Biochemist: A loop phenylalanine, with acidic side chains nearby, stands out at this site on a bacterial PPM-type phosphatase domain-containing protein. The binder is a nanobody, and numbering is sequential along each chain, with no antibody scheme.

The target sequence is: MPRSIPPIDGYDIAHAWQPARHVSGDYFDILPFTDQQIGFCIADVTGKGMPAALLMSNIQAMVHAFASESLSPSPLCEKVNRSMAPNLPDDKFVTFFYGILDTEHHCFVISNAGHNAPILMRKDGTVIRLEEGGLVLGVFANSRYDQGKIFLEPGDRLVFFTDGVTEALNAEDEEFGDEQLIEVTNACRGKDVSMIQQQIIYSVTRFCGAIYHDDITVIVVGRKEVGSD

The starting nanobody is: QVQLVESGGGVVQAGGSLRLSCAASGSMRGVPVMAWYRQAPGNVRRLVAAILTGSGAANYEDSVRGRFTISRDNAENTVSLQMNSLKPEDTAIYYCNVRRSRPTYGERYNSWGQGTQVTVSS

How do they meet?

Structural biologist: Every structure and binding outcome here is computed, not measured. That phenylalanine, target F93, lies against binder P32 in CDR1 and R99 and S101 in CDR3. Binder R102 reaches target D44, D163 and D214, while CDR2 and framework L47 cover a hydrophobic loop around target L135 and F140. Each mutant is compared with the best design so far, the template.

Biochemist: What happens with N59Y in CDR2 and Y109T in CDR3?

Structural biologist: Computed binding goes down sharply. In the template, N59 rests on target F140 and hydrogen-bonds to S143, while Y109 lies against target T46 and G47. The mutant cannot be placed reliably, so there are no new contacts to read, and neither substitution can be singled out.

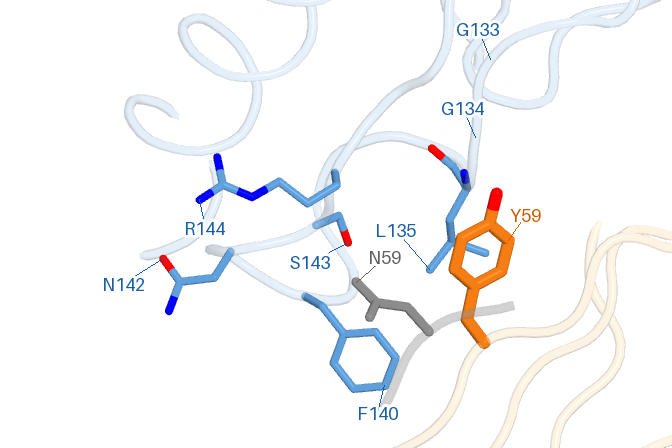
N59Y near target L135, F140 and S143, with the old side chain gray, the new one orange and target residues blue. In every panel, a dashed line is a polar contact in that particular model; the text counts only contacts that most of the models share.

Biochemist: And P32L with N59W?

Structural biologist: That mutant ranks far lower, again without a trustworthy binding geometry. Leucine replaces the proline against target F93, and a bulky indole replaces the amide bonded to target S143. Crowding is plausible, but either position could be responsible.

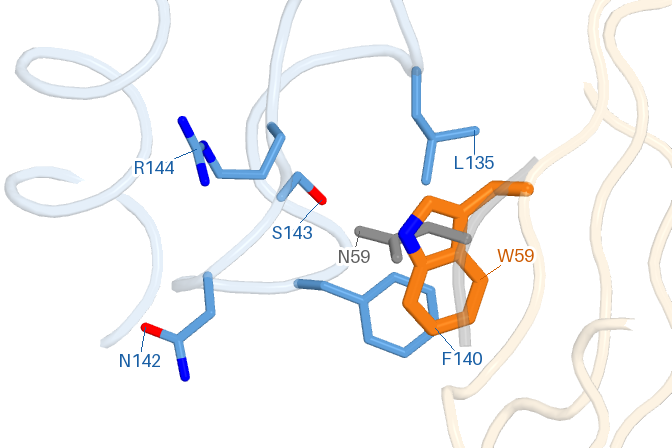
N59W beside target L135, F140 and S143.

Biochemist: What does Y109H do alone?

Structural biologist: It is predicted to be harmless, with no gain, so the template stays. Histidine touches target D91 instead of T46 and G47. Apparently a smaller polar ring can serve here.

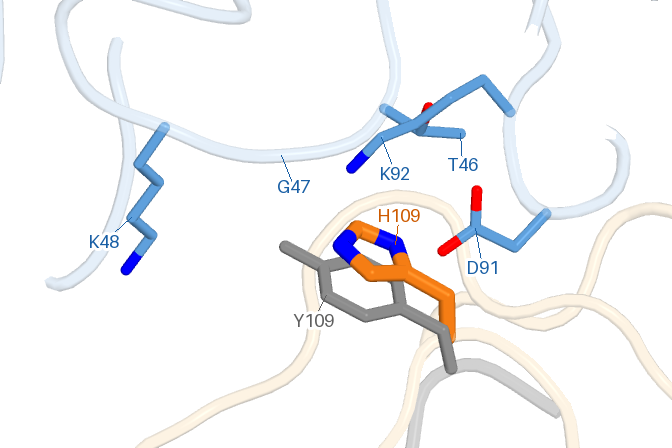
Y109H with target T46, G47 and D91.

Biochemist: How about V33I in CDR1 with N110S in CDR3?

Structural biologist: Predicted binding is about the same, and neither is kept. Isoleucine retains valine's contact with target V136 and also reaches F93, while serine, like asparagine, only grazes target D91. Elsewhere, binder N59 takes over from A50 against target L135, and binder R102 loses its hydrogen bond to the backbone of target G47. Gains and losses may cancel.

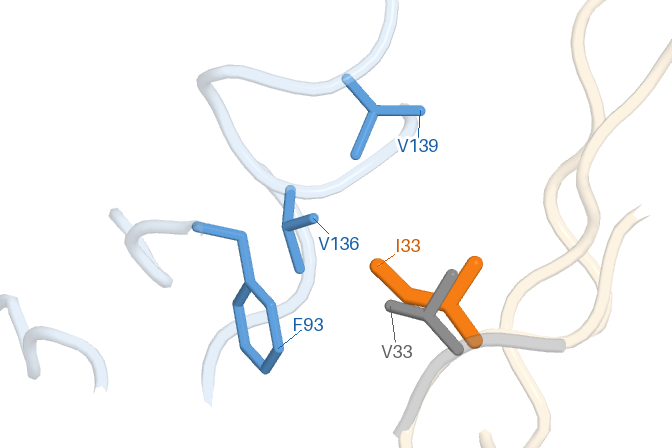
V33I among target F93, V136 and V139.

Biochemist: What about A50P in CDR2 together with R99Y?

Structural biologist: The modelled interaction gets much weaker, and no dependable complex emerges. In the template, A50 sits on target L135, while R99 leans on target F93 and hydrogen-bonds to the D90 backbone. Proline might distort the binder's backbone, or tyrosine might fail to reproduce arginine's bond; the pair leaves that open.

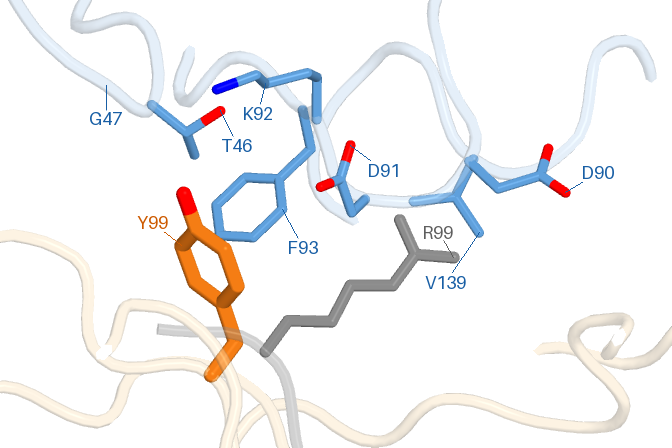
R99Y near target D90, K92 and F93.

Biochemist: And N59K by itself?

Structural biologist: It is predicted to be very harmful, leaving the binder's placement uncertain. Changing this position alone is therefore enough to upset the model. I infer that the short, neutral amide fits against target F140 and S143 in a way that a long, charged lysine cannot.

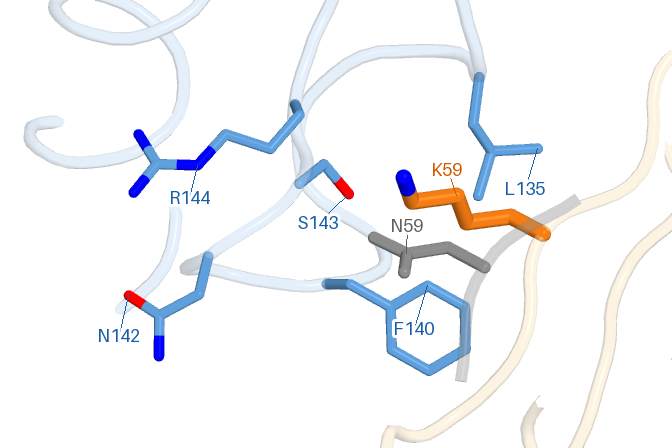
N59K alongside target F140, S143 and R144.

Biochemist: Where does G30N in CDR1 rank?

Structural biologist: About level with the template, which stays. Glycine hardly reaches target E167, whereas asparagine settles against it. However, binder S101 and R102 lose their hydrogen bonds to the backbone of target G47, perhaps offsetting the added contact.

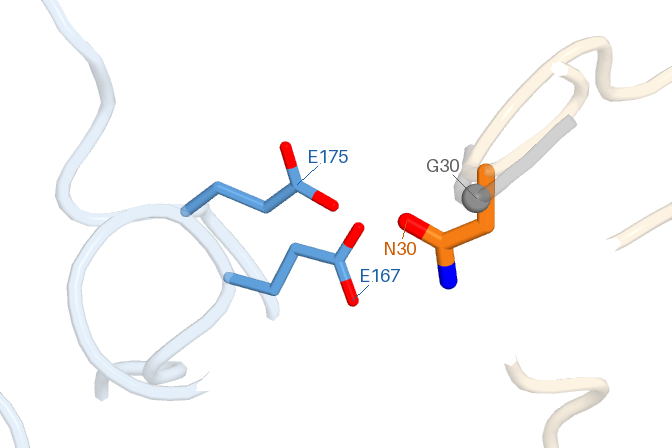
G30N with target E167 and E175.

Biochemist: What comes of P32K?

Structural biologist: Computed binding goes up a great deal, and this mutant becomes the template. Lysine preserves proline's contact with target F93 and adds a salt bridge to D163, on a helix. Its chemistry seems suited to both: a hydrocarbon stem for the ring and a positive tip for the carboxylate.

The neighbours adjust too. Binder V33 shifts from target V136 to F93, and binder R99 gains a hydrogen bond to the backbone of target K92. Binder R102 gives up its bonds to target D163 and G47.

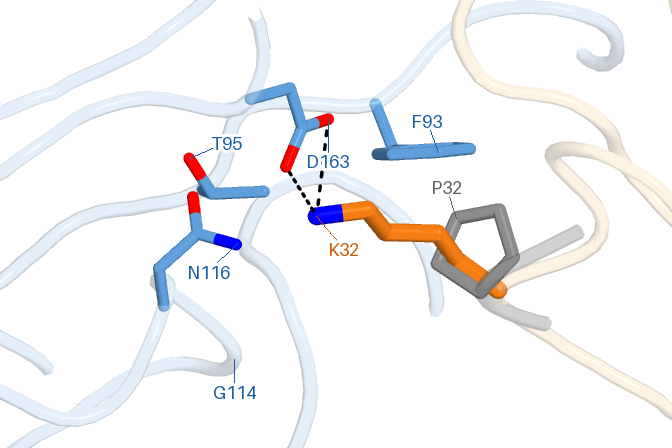
P32K near target F93, T95 and D163.

Biochemist: With K32 in place, what do Y105E and N110I do in CDR3?

Structural biologist: Predicted binding is stronger, and both enter the template. Position 105 makes no lasting contact before or after. Isoleucine stays against target D91 but loses asparagine's hydrogen bond to the D90 backbone. These contacts do not explain the gain, and neither substitution can take the credit alone.

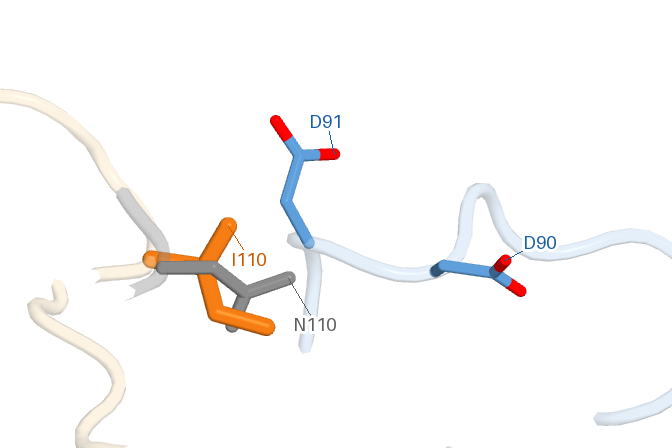
N110I beside target D90 and D91.

Biochemist: How does A50S with Y109F fare?

Structural biologist: It ranks far lower. Alanine lies against target L135 and F140, whereas serine merely brushes L135. Phenylalanine keeps tyrosine's contacts with target T46, G47 and D91 and adds K92, but binder R99 loses its bond to that lysine's backbone. A hydroxyl added to a hydrophobic patch could be costly, as could the one removed from the ring.

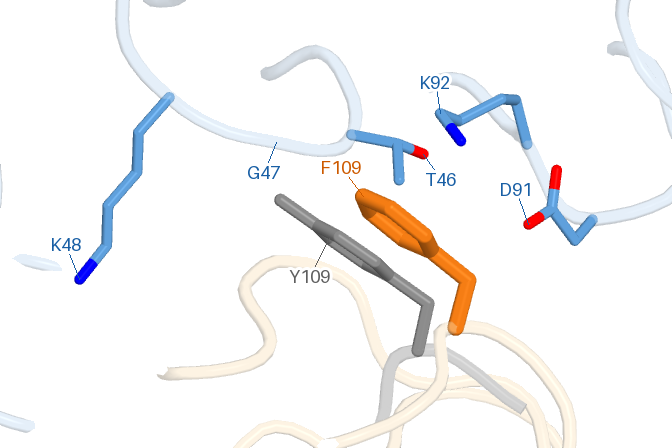
Y109F among target T46, G47, D91 and K92.

Biochemist: What about R29W and V33Y, both in CDR1?

Structural biologist: The modelled interaction gets weaker. Tryptophan keeps arginine's contacts with target L169 and E175 and adds E167, including a hydrogen bond to its backbone. Tyrosine extends from target F93 to V136 and V139. Meanwhile, binder R99 loses target F93 and its bond to K92. The larger rings may gain their contacts at R99's expense, and removing a positive charge beside acidic residues may also matter.

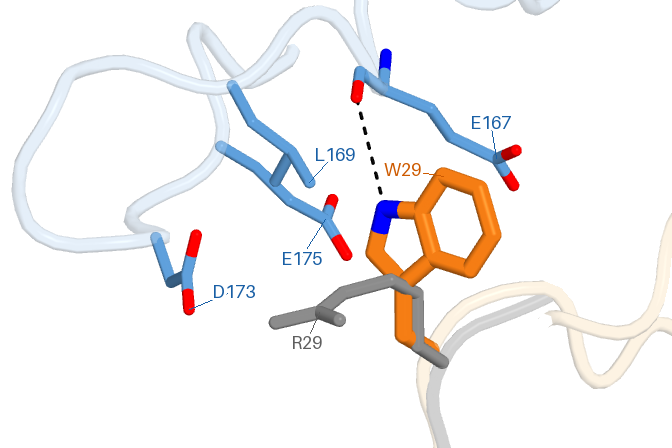
R29W with target E167, L169, D173 and E175.

Biochemist: And N59L?

Structural biologist: Predicted binding is much weaker. Leucine touches target L135, F140 and S143, but its side chain cannot make asparagine's hydrogen bond to S143. Binder V33 also leaves target F93, and binder L47 leaves target V139. Leucine is close to asparagine in size, so together with the lysine result this suggests a need for both compactness and hydrogen bonding.

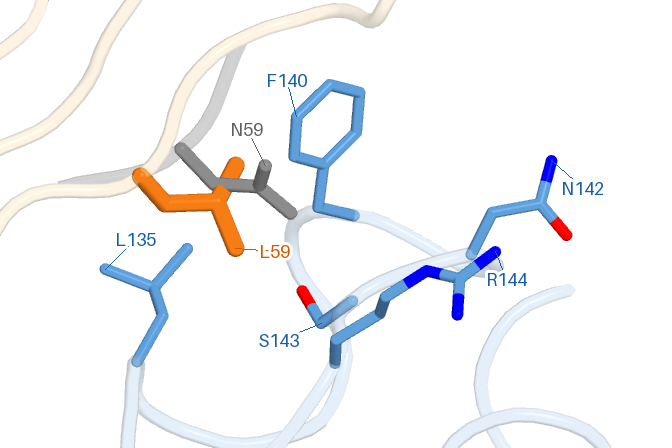
N59L near target L135, F140 and S143.

Biochemist: What does A50S do on its own?

Structural biologist: Computed binding goes down. Serine keeps target L135 but loses F140, and binder L47 and L52 lose target V139 and V136, respectively. A plain methyl group probably suits this oily surface better. The drop is smaller than with Y109F included on the same template, implying that Y109F adds its own cost, at least alongside serine.

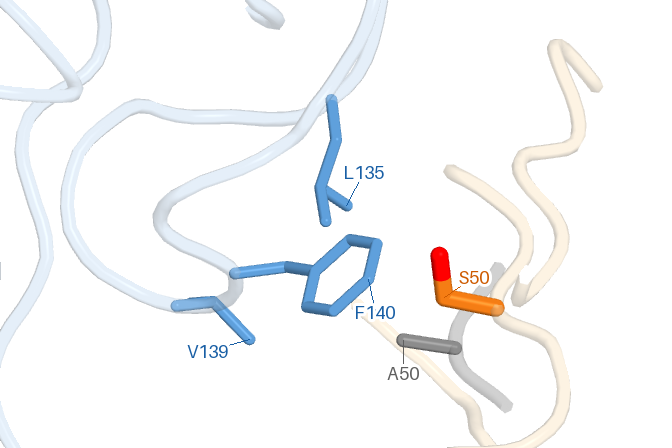
A50S beside target L135, V139 and F140.

Biochemist: How about G30H with S55T in CDR2?

Structural biologist: The pair is predicted to be helpful and joins the template. Where glycine only skims target E167, histidine rests on it and hydrogen-bonds to E175. Threonine, with its extra methyl, turns a marginal contact with target E131 into a steady one. Binder R102 also trades its salt bridges with target D26 and D44 for E167. Fuller contact with the glutamates may explain the gain, though each substitution's share is unclear.

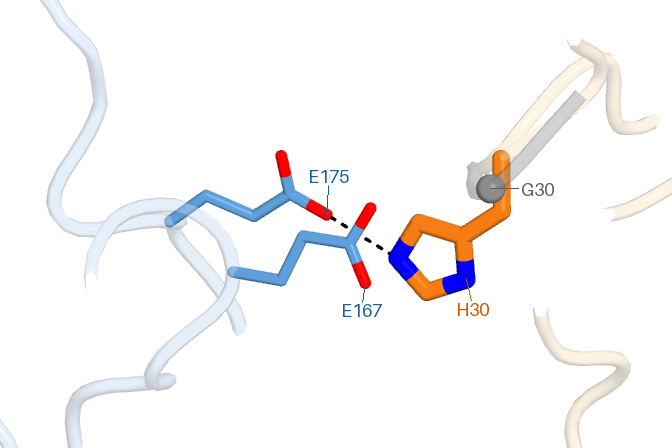
G30H near target E167 and E175.

Biochemist: What follows from R29L and R102G?

Structural biologist: The mutant ranks lower. In this template, R29 forms a salt bridge with target D173 and bonds to its backbone, while R102 pairs with target E167 and touches D214. Leucine just grazes target E175, and glycine holds nothing steadily. Losing long, positive side chains over an acidic surface is the likely cause, although their effects cannot be separated.

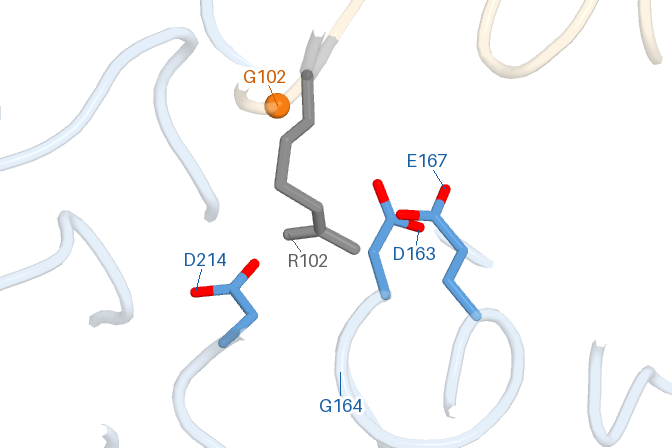
R102G with target D163, E167 and D214.

Biochemist: And R99Q with Y109S?

Structural biologist: Together they are predicted to be harmful. Glutamine stays on target F93 but loses V139 and arginine's hydrogen bonds to the D90 and K92 backbones. Serine keeps target D91 but loses T46 and G47, including tyrosine's bond to the G47 backbone. Both replacements may be too short to span their predecessors' partners.

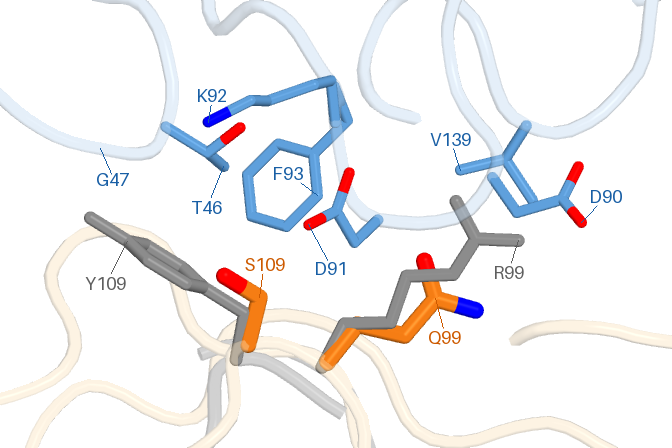
R99Q and Y109S among target G47, D90, D91, K92 and F93.

Biochemist: What happens with H30G and Y109P?

Structural biologist: Predicted binding is weaker. Returning to glycine removes the hydrogen bond to target E175 and most of the E167 contact, and binder R102 swings from target E167 back to D26 and D44. Proline touches target D91 but leaves T46 and G47. This fits a useful role for H30, but the lost tyrosine could also account for the drop.

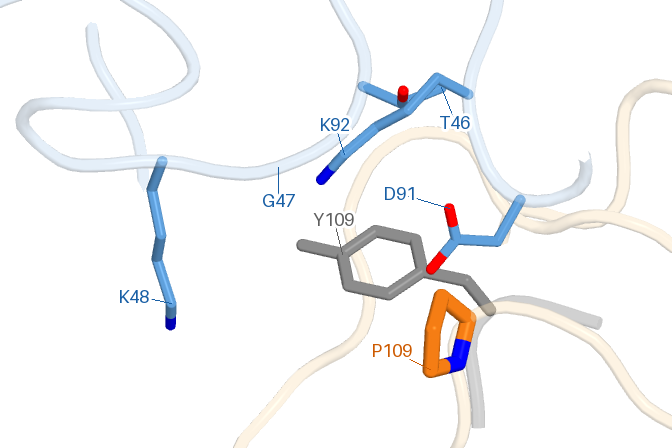
Y109P beside target T46, G47 and D91.

Biochemist: Which design ranks highest overall?

Structural biologist: The template carrying G30H, P32K, S55T, Y105E and N110I. Its predicted binding is far stronger than the starting nanobody's, and its interface is modelled with confidence.

Its sequence is: QVQLVESGGGVVQAGGSLRLSCAASGSMRHVKVMAWYRQAPGNVRRLVAAILTGTGAANYEDSVRGRFTISRDNAENTVSLQMNSLKPEDTAIYYCNVRRSRPTEGERYISWGQGTQVTVSS

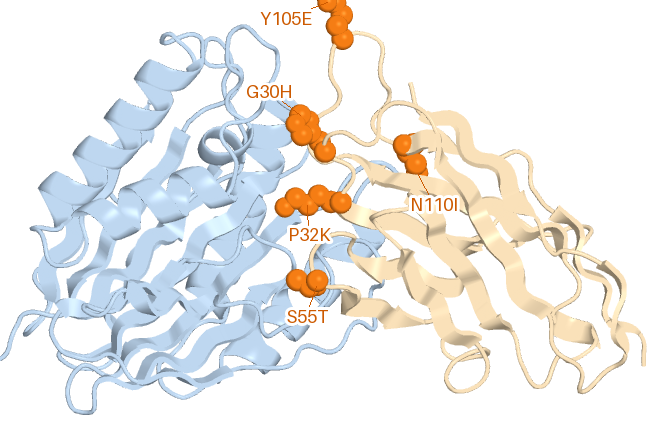
The whole final complex, with the target pale blue, the binder pale orange and side chains that differ from the start as orange spheres.

Biochemist: So what does this target want from a binder?

Structural biologist: The predictions favor long, positive side chains facing its acidic residues. The clearest case is binder K32, which lies on target F93 and reaches D163. Paired substitutions also support arginines at binder 29 and 102 for salt bridges, and at 99 for hydrogen bonds to the target's backbone.

Against the hydrophobic loop around target L135 and F140, they favor a small, nonpolar alanine at binder 50 and asparagine at 59, bonded to target S143. Binder 109 seems to prefer a polar ring, tyrosine or histidine. H30 with T55, and E105 with I110, are favored as pairs.

They argue against serine at 50, lysine or leucine at 59, and probably large rings there too. Combinations that remove the arginines, shrink 109 to serine or proline, or put bulky aromatics at 29 and 33 also rank lower. Matching charge and hydrogen bonding appears to matter more here than simply touching more of the target.